Target, phasin from Hyphomicrobiales: MADKTAFEIPEPMRTFADKSVDQAKKAFDDFMTATVKAIDKAETSAKSLQSGTQDLNRQAIGFVEENVAATFEFAQKLVRAKTIEEFGELQKEFLAKQAEAVRGQSQNLTEMMGRVASDAATKAKG

Starting antibody Fv, with each chain numbered sequentially: VH: QVQLVQSGAEVKKPGASVKVSCKASGYVSYLAYFHWVRQAPGQGLEWMGWIDYGLGKTNFAQIFQGRVTLTRDTSISTAYMDLNRLKSDDTAVYYCARDSPKYNSRSYLYLAVWGAGTTVTVSS VL: DIQMTQSPSSLSASVGDRVTITCQASQDISDYLNWYQQQPGKAPKLLIYDASKLQTGVPSRFSGSGSGTDFTFTISSLQPEDIGTYYCQQSGDPLTFGGGTKLEIK

A model of the two together, with the target as the first chain:
Amino acid sequence: MADKTAFEIPEPMRTFADKSVDQAKKAFDDFMTATVKAIDKAETSAKSLQSGTQDLNRQAIGFVEENVAATFEFAQKLVRAKTIEEFGELQKEFLAKQAEAVRGQSQNLTEMMGRVASDAATKAKG
Amino acid sequence: QVQLVQSGAEVKKPGASVKVSCKASGYVSYLAYFHWVRQAPGQGLEWMGWIDYGLGKTNFAQIFQGRVTLTRDTSISTAYMDLNRLKSDDTAVYYCARDSPKYNSRSYLYLAVWGAGTTVTVSS
Amino acid sequence: DIQMTQSPSSLSASVGDRVTITCQASQDISDYLNWYQQQPGKAPKLLIYDASKLQTGVPSRFSGSGSGTDFTFTISSLQPEDIGTYYCQQSGDPLTFGGGTKLEIK
């Protein structure tokens, strides 16, 4: 028989979970640092119409970054939840937020692809 | 919703230096740029430069070359602007601004989020 | 550097009027032009990006058009809260702003 009070996370376990999330965020920050350096190196080596392609690549990586950051925010909130009702609400909020994020990411990709196509058509005409 | 919180007003003498901070209230993309824009009393907006938040690379308006330094600390989501050899005509409000995540292109930037500004007064 | 020539430098209009502000670039900037509003005592606020795209949360009475070198910003029906100075900005590197248009309500 589980109830609300049985869900509480002991303080030492909460402290350990907080440190674990912090360490994962540091590893992610290091990964993002390496990623932007790799993007910069690739973009510096490329010229011509590739600014539109570079924008698409940056946008795709930005969506991955956005989703990972949201996941860390969710994990931090879960560690600090005190009741099973809070846990359930956080899960529902996260899923709704991510569904909306995916929709927005699809819209942004569509807009960017339209801009790349428009820029290419303008250069072909000019 | 990201907010940019700038450091407080500064009063300086000619020849001194000033360092203005700009702290973001939330996660900042490593693909974002921070811009610095100043506005002298009764005047228009003057772009000073940008810093690439992820790489730390910078670019400056020609008139600020050699006098401005832009830095950032990703561990506390903060960008900094240092302006040295201050003159009386450097009296202005200094804004930080961040680009929009919609089009995170290095080549074409627009300033979607602004700080409230930091007044720097340079007088003898 | 790309120079942005903004006109008029100031303008006075009544509530409900259609307001038009123009901006001319010294060279072709495609549609990479943005419009900002600065109300008295406040930081600038982005209204229009990429010449014609409305920033989230900005009322639909604001619009922008143009490409190349000639750009237009329009307020279809002026409201009291639209008082302030409006700036265009080309988004290349280095960024440059227009000189601003001070809008006053009669």
């Amino acid at each position: 028989m589980a109830d609300k009070t049985a869900f509480e996370i002991p303080e030492p376990m909460r402290t350990f979970a907080d440190k674990s999330v912090d360490q994962a965020k540091k590893a992610f920050d290091d990964f993002m640092t390496a990623t932007v350096k790799a993007i910069d190196k690739a973009e510096t080596s490329a010229k011509s119409l590739q600014s539109g392609t570079q924008d698409l690549n940056r946008q795709a990586i930005g969506f991955v970054e956005e989703n990972v950051a949201a996941t860390f925010e969710f994990a931090q909130k879960l560690v600090r939840a005190k009741t099973i009702e809070e846990f359930g609400e956080l899960q529902k909020e996260f899923l709704a937020k991510q569904a909306e994020a995916v929709r927005g990411q699809s819209q942004n990709l569509t807009e960017m692809m339209g801009r790349v196509a428009s820029d290419a058509a303008t250069k072909a005409k000019g | 919703q990201v907010q940019l919180v700038q450091s407080g007003a500064e009063v300086k003498k000619p020849g001194a230096s000033v360092k203005v901070s700009c702290k973001a209230s939330g996660y900042v993309s490593y693909l974002a740029y921070f811009h610095w824009v100043r506005q002298a009393p009764g005047q228009g907006l003057e772009w000073m430069g940008w810093i690439d938040y992820g790489l730390g690379k910078t670019n400056f308006a020609q008139i600020f070359q050699g006098r401005v330094t832009l830095t950032r600390d990703t561990s506390i989501s903060t960008a900094y602007m240092d302006l040295n050899r201050l003159k009386s005509d450097d009296t202005a409000v200094y804004y930080c601004a961040r680009d929009s995540p919609k089009y995170n292109s290095r080549s074409y930037l627009y300033l979607a989020v602004w700080g409230a500004g930091t007044t720097v007064t340079v007088s003898s | 550097d790309i120079q942005m020539t903004q006109s008029p430098s100031s303008l006075s209009a009544s509530v409900g009027d259609r307001v038009t502000i123009t901006c001319q670039a010294s060279q072709d900037i495609s549609d990479y032009l943005n419009w900002y509003q600065q109300q008295p005592g406040k930081a600038p606020k982005l209204l229009i990006y990429d010449a014609s795209k409305l920033q989230t949360g900005v009322p639909s009475r604001f619009s922008g058009s143009g490409s190349g070198t000639d750009f237009t910003f329009t307020i279809s029906s002026l409201q009291p809260e639209d008082i302030g100075t409006y700036y265009c900005q080309q988004s290349g590197d280095p960024l440059t702003f227009g000189g601003g248009t001070k809008l006053e309500i009669k």

All structures and binding outcomes here were predicted by a model, and none was measured.

## Mutant 1

H:Y30P and L:D31I edited the heavy (H:) and light (L:) chains. H:Y30 had packed on target M32 and hydrogen-bonded to E65 through its backbone; L:D31 had salt-bridged target R115. In the model, binding appeared far worse than for the starting baseline. No reliable pose emerged, but proline cannot donate a backbone hydrogen bond and isoleucine carries no charge.

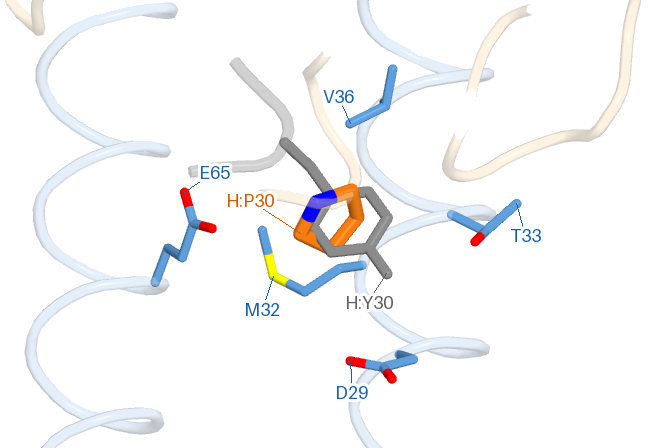
H:Y30P near target M32 and E65, with the old side chain gray, the new orange and target residues blue. Each close-up shows one of several predicted models, with close polar atoms joined by dashes; only those that persist from model to model count as bonds in the text.

## Mutant 2

H:G54M and H:S105Y replaced a glycine grazing target V36 and a serine hydrogen-bonded to D55. The complex was predicted to be much less stable. Its pose was uncertain, leaving crowding by either larger side chain only a guess.

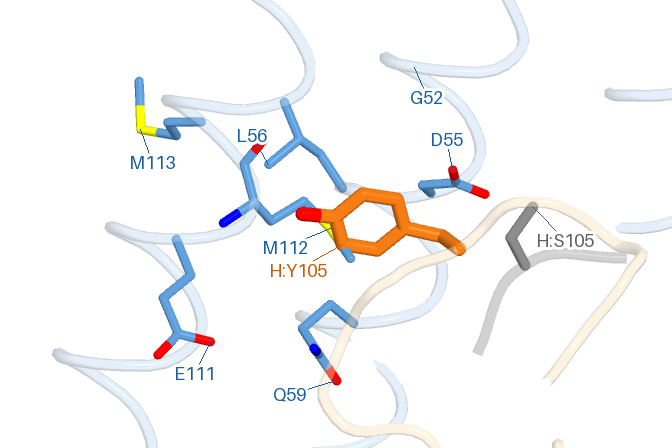
H:S105Y near target D55 and Q59, laid onto the baseline pose.

## Mutant 3

H:P101K, H:N104R and H:S105R added positive charge to CDR-H3. The proline had made no steady contact, the asparagine had brushed target R58, and the serine had bonded to D55. The computed outcome was a gain, and this became the baseline.

H:K101 packed on E66, while H:R104 only grazed D55 and R58. H:R105 lay against E43, S51, Q54 and R58, its backbone bonding to D55. Nearby, H:K102 gained a hydrogen bond to N108, and H:Y103 settled on R58 and Q59. Long cationic side chains plausibly suited this acid-bearing surface, though no edit was isolated.

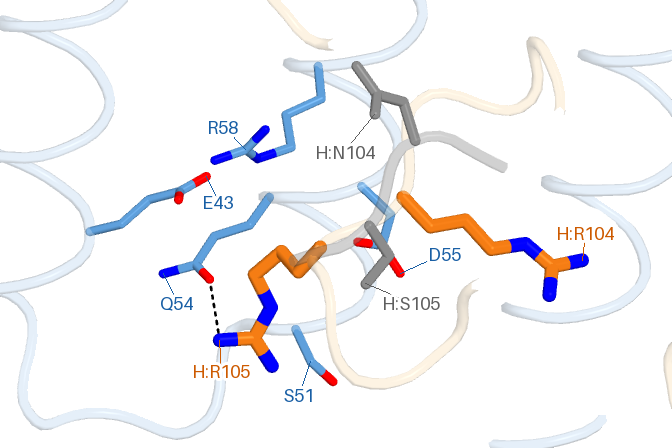
H:S105R and H:N104R near target E43, Q54, D55 and R58.

## Mutant 4

The edits were H:K102H and L:Y32W. The lysine had bonded to target N108, salt-bridged E111 and reached Q59 through its backbone; the tyrosine had packed on and bonded to R115. This variant was a weaker predicted binder than the baseline. Neither replacement held a steady contact, and histidine probably lacked lysine's reach and charge.

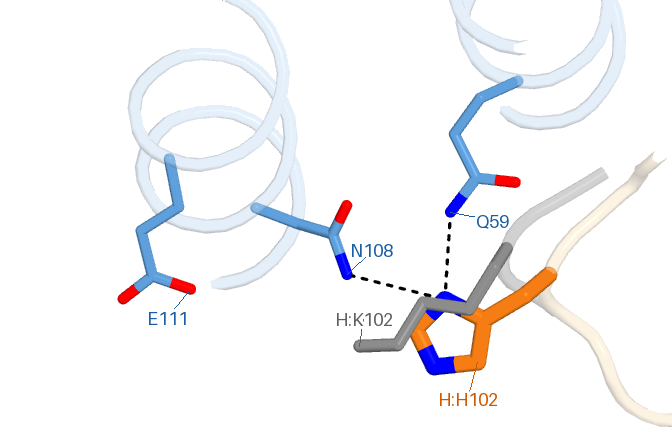
H:K102H near target Q59, N108 and E111.

## Mutant 5

H:Y108D, L:S30F and L:D31W replaced a tyrosine skimming target D55, a serine skimming R115 and the aspartate paired with R115. With these in place, modelled engagement was far worse. H:D108 sat near D55, suggesting repulsion. L:F30 found no steady partner, L:W31 merely brushed R115, and L:Y32 lost its bond there.

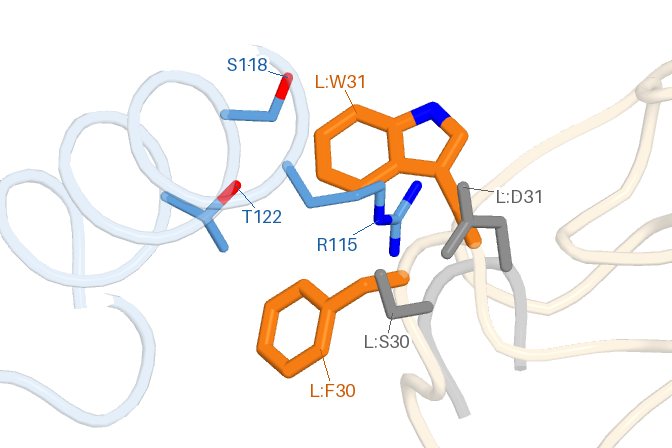
L:D31W and L:S30F near target R115.

## Mutant 6

H:Y103F accompanied L:D31S. H:Y103 had rested on target R58, Q59, G62, F63 and E66 and hydrogen-bonded to E66; L:D31 had paired with R115. The model made binding worse. H:F103 only grazed D55 and Q59, and L:S31 only grazed R115. The tyrosine hydroxyl may have anchored its ring, although the lost salt bridge could also have mattered.

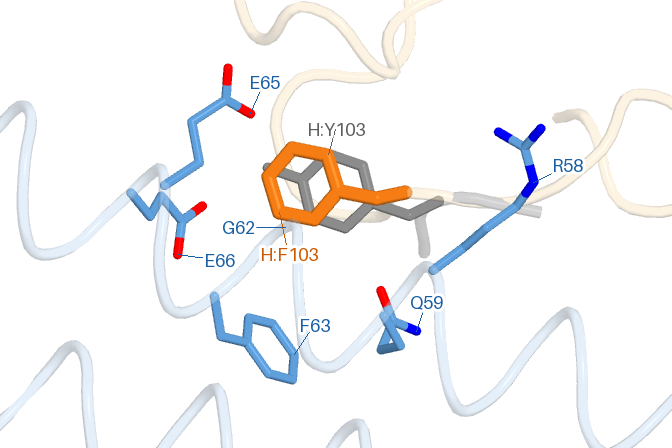
H:Y103F near target Q59, F63 and E66.

## Mutant 7

H:L55F and H:K102Y put aromatics in place of the leucine lying on target V36, K37 and D40 and the lysine contacting Q59, N108 and E111. The complex was expected to be far less stable. No dependable pose was found; added bulk and lost charge were both possible causes.

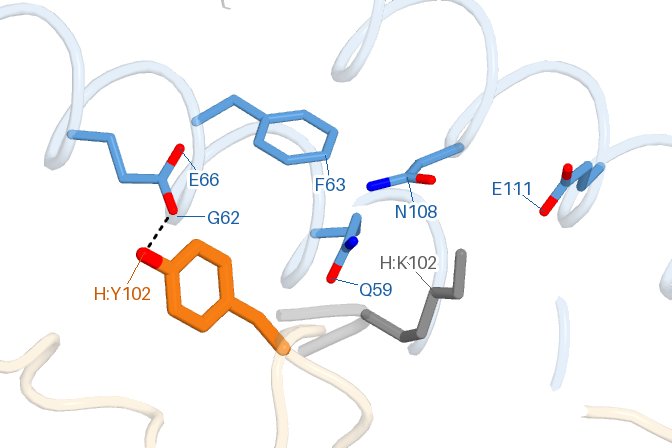
H:K102Y near target Q59, N108 and E111.

## Mutant 8

The edits were H:Y27K, H:Y30R and H:K102N. H:Y27 had bonded to target E65 and packed on E65 and A69. H:Y30 had contacted D29, M32 and E65, and H:K102 had contacted Q59, N108 and E111. The predicted result was a large loss, with no pose clear enough to explain it.

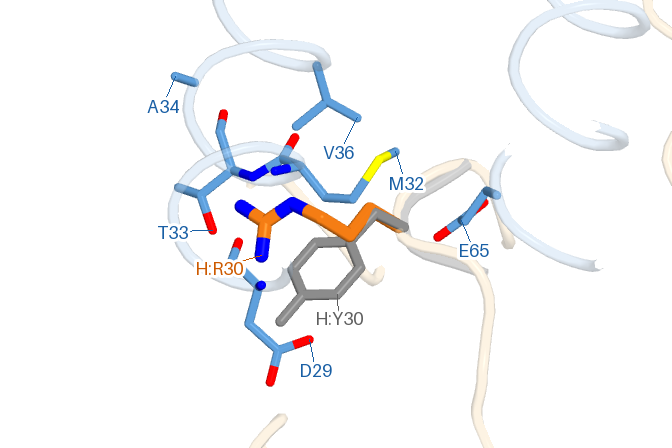
H:Y30R near target D29, M32 and E65, laid onto the baseline pose.

## Mutant 9

H:R105K, H:Y108V and L:D31Y changed the arginine spanning target E43, S51, Q54 and R58, the tyrosine skimming D55 and the aspartate paired with R115. The variant was modelled as a weaker binder. H:K105 bonded to Q54 and D55 but lacked the broad packing, so charge alone may not have sufficed. H:V108 still skimmed D55. L:Y31 packed on R115 and bonded to D119, while L:Y32 let go of R115.

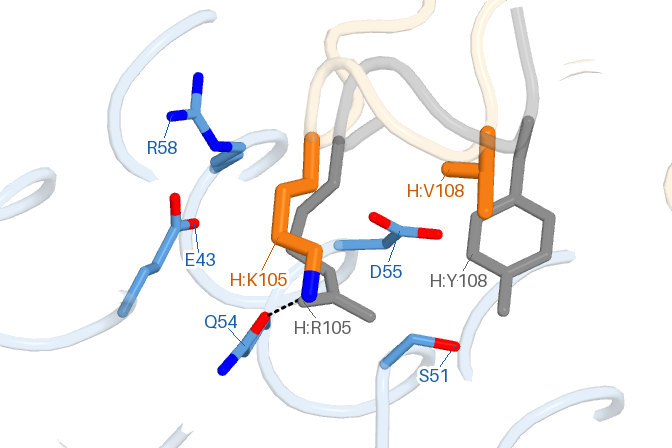
H:R105K and H:Y108V near target Q54, D55 and R58.

## Mutant 10

L:D31E and L:Y32D replaced the aspartate and tyrosine that had held target R115. Predicted engagement fell below the baseline's. Despite their complementary charge, neither acid held R115, and H:K102 lost its bonds to N108 and E111. Geometry apparently mattered alongside charge.

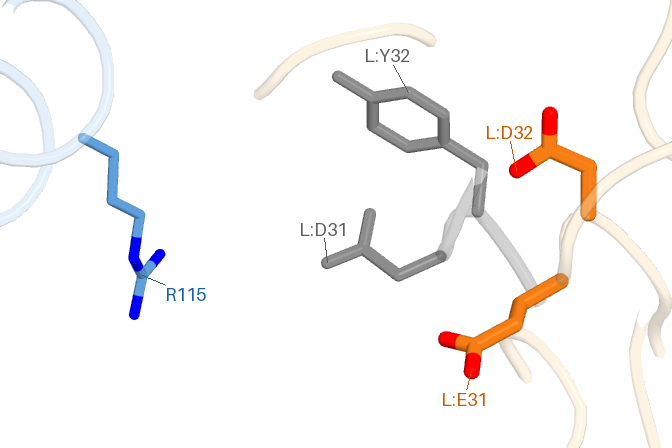
L:Y32D and L:D31E near target R115.

## Mutant 11

This mutant combined H:K102R, H:R105P and L:Y49F. H:K102 and framework residue L:Y49 had both contacted target E111, and H:R105 had packed around Q54. In the model, binding appeared much worse. H:R102 and L:F49 lacked steady contacts, H:P105 lay on D55 and M112, and H:Y103 lost its E66 bond. Proline may have reshaped the loop.

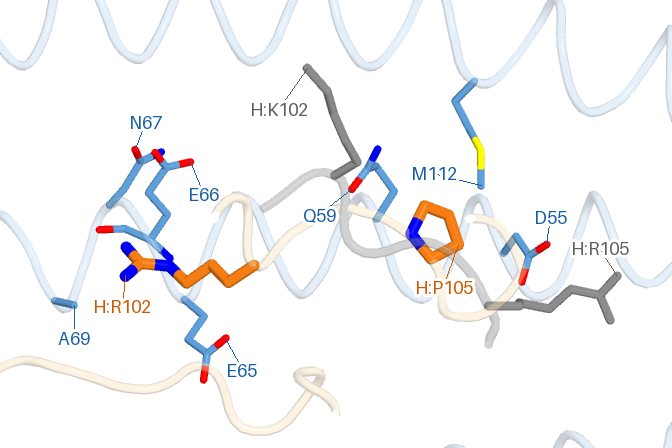
H:R105P and H:K102R near target D55, Q59 and M112, with the baseline laid onto the new pose.

## Mutant 12

H:Y27F, H:R105W and L:K53H replaced the tyrosine bonded to target E65, the arginine around Q54 and a lysine salt-bridged to E111 but close to R115. The computed complex was far less stable. The pose was unresolved, so the lost hydroxyl and charges remained only suspects.

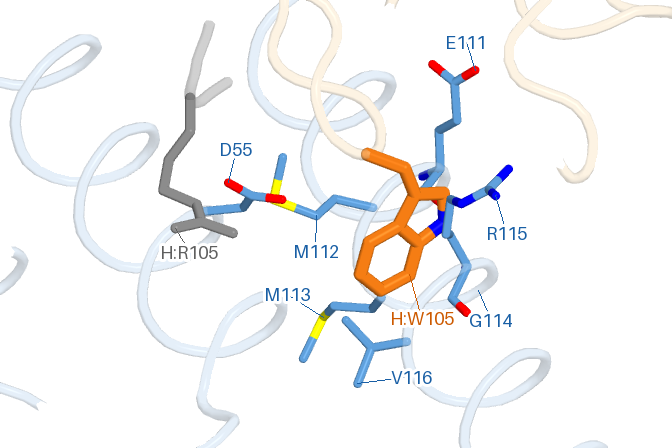
H:R105W near target D55 and M112, laid onto the baseline pose.

## Mutant 13

H:Y27R and L:Y32H replaced one tyrosine contacting target E65 and A69 and another holding R115. The predicted outcome was a gain, making this the baseline.

H:R27 packed on E65 and salt-bridged both D29 and E65. L:H32 made no steady contact, and L:Y49 lost its E111 bond. Arginine's ability to span neighbouring acids plausibly outweighed those losses, though it was not tested alone.

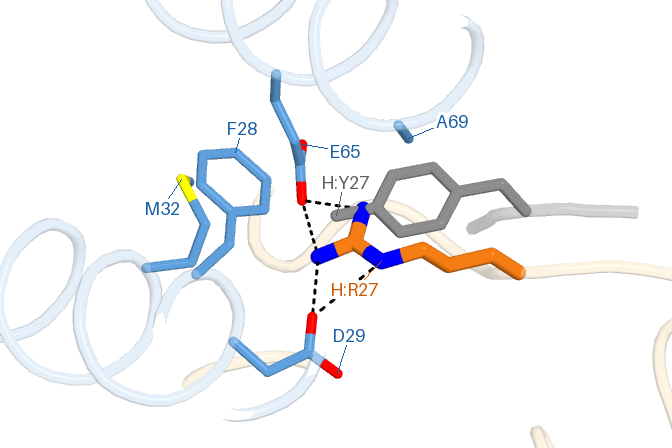
H:Y27R near target D29, E65 and A69.

## Mutant 14

H:K101H, H:R104D and H:Y108H changed peripheral residues, which had brushed target F63 and E66, D55 and R58, and S51 and D55, respectively. The variant was a far weaker predicted binder. H:H101 grazed Q59, and the others had no steady contact. Such light contacts hardly explained the drop; the loop's reduced positive charge might have.

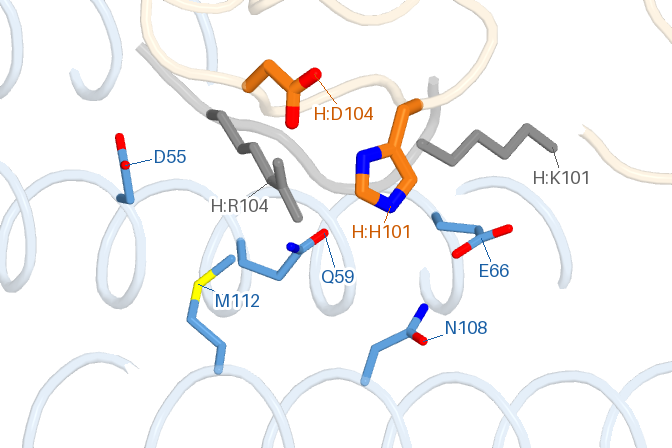
H:R104D and H:K101H near target D55, Q59 and E66.

## Mutant 15

H:S29T and H:L55Y replaced the serine bonded to target E65 and the leucine on V36, K37 and D40. Modelled engagement was much worse. H:T29 kept the bond, but H:Y55 packed only on K37 and D40. H:D52 approached the like-charged D40, and H:R27 lost its bridge to D29. The ring may have fitted poorly and shifted the binder.

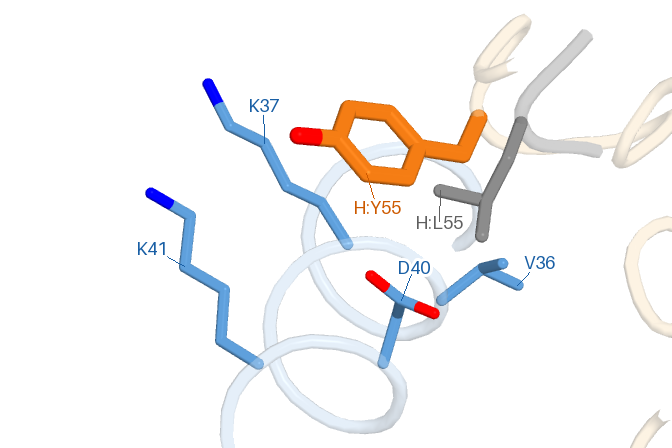
H:L55Y near target V36, K37 and D40.

## Mutant 16

The edits were H:R27K, H:Y108L and L:D31W. H:R27 had bridged target D29 and E65, H:Y108 had brushed S51 and D55, and L:D31 no longer had a steady contact. Binding appeared far worse in the model, which gave no trustworthy pose. Lysine may have spanned the acids less well than arginine's forked tip.

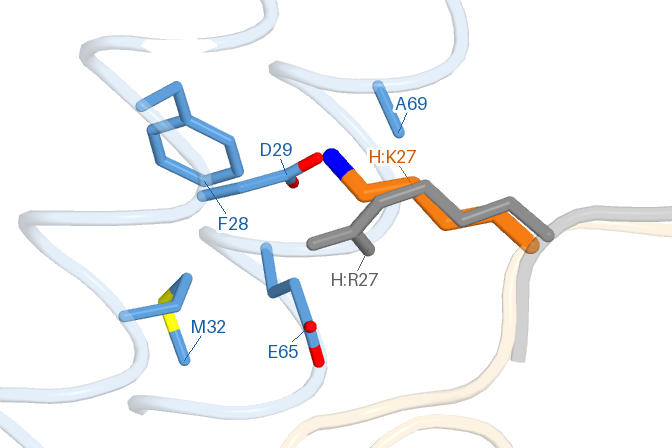
H:R27K near target D29 and E65, laid onto the baseline pose.

## What the predictions favored

The best design was mutant 13, carrying H:Y27R, H:P101K, H:N104R, H:S105R and L:Y32H. Its predicted binding was far better than the start's, with a moderately confident interface.

Final sequence: VH: QVQLVQSGAEVKKPGASVKVSCKASGRVSYLAYFHWVRQAPGQGLEWMGWIDYGLGKTNFAQIFQGRVTLTRDTSISTAYMDLNRLKSDDTAVYYCARDSKKYRRRSYLYLAVWGAGTTVTVSS VL: DIQMTQSPSSLSASVGDRVTITCQASQDISDHLNWYQQQPGKAPKLLIYDASKLQTGVPSRFSGSGSGTDFTFTISSLQPEDIGTYYCQQSGDPLTFGGGTKLEIK

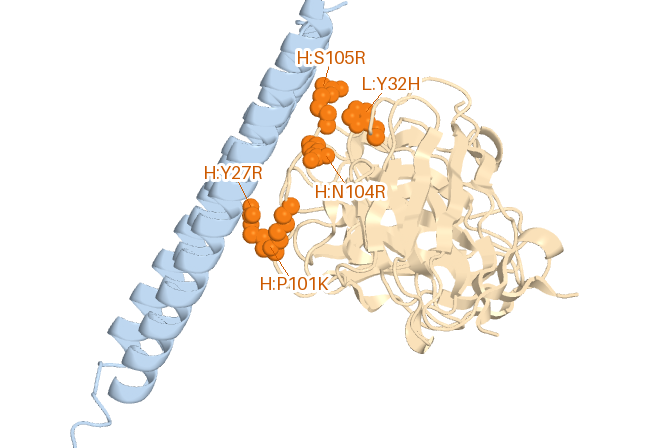
The final complex, with the target pale blue, the binder pale orange and changed side chains as orange spheres.

The predictions favored a heavy chain meeting the target's helical surface with well-placed positive charge: H:R27 between D29 and E65, H:K57 against D40, and H:R105 along Q54 and D55. They retained a small hydrogen-bonding H:S29 at E65, aromatic H:Y30 on M32, aliphatic H:L31 and H:L55 around V36, H:K102 at Q59, and H:Y103 with both ring packing and a bond to E66. Light-chain contacts with R115 appeared dispensable in the final design.

The predictions disfavored mutants with acids in CDR-H3, aromatics at H:55 or H:105, proline at H:30 or H:105, or any tested replacement of H:K102. Lysine did not stand in for arginine at H:27 or H:105 in the combinations tried. Because every mutant combined edits, each of these preferences remained an inference.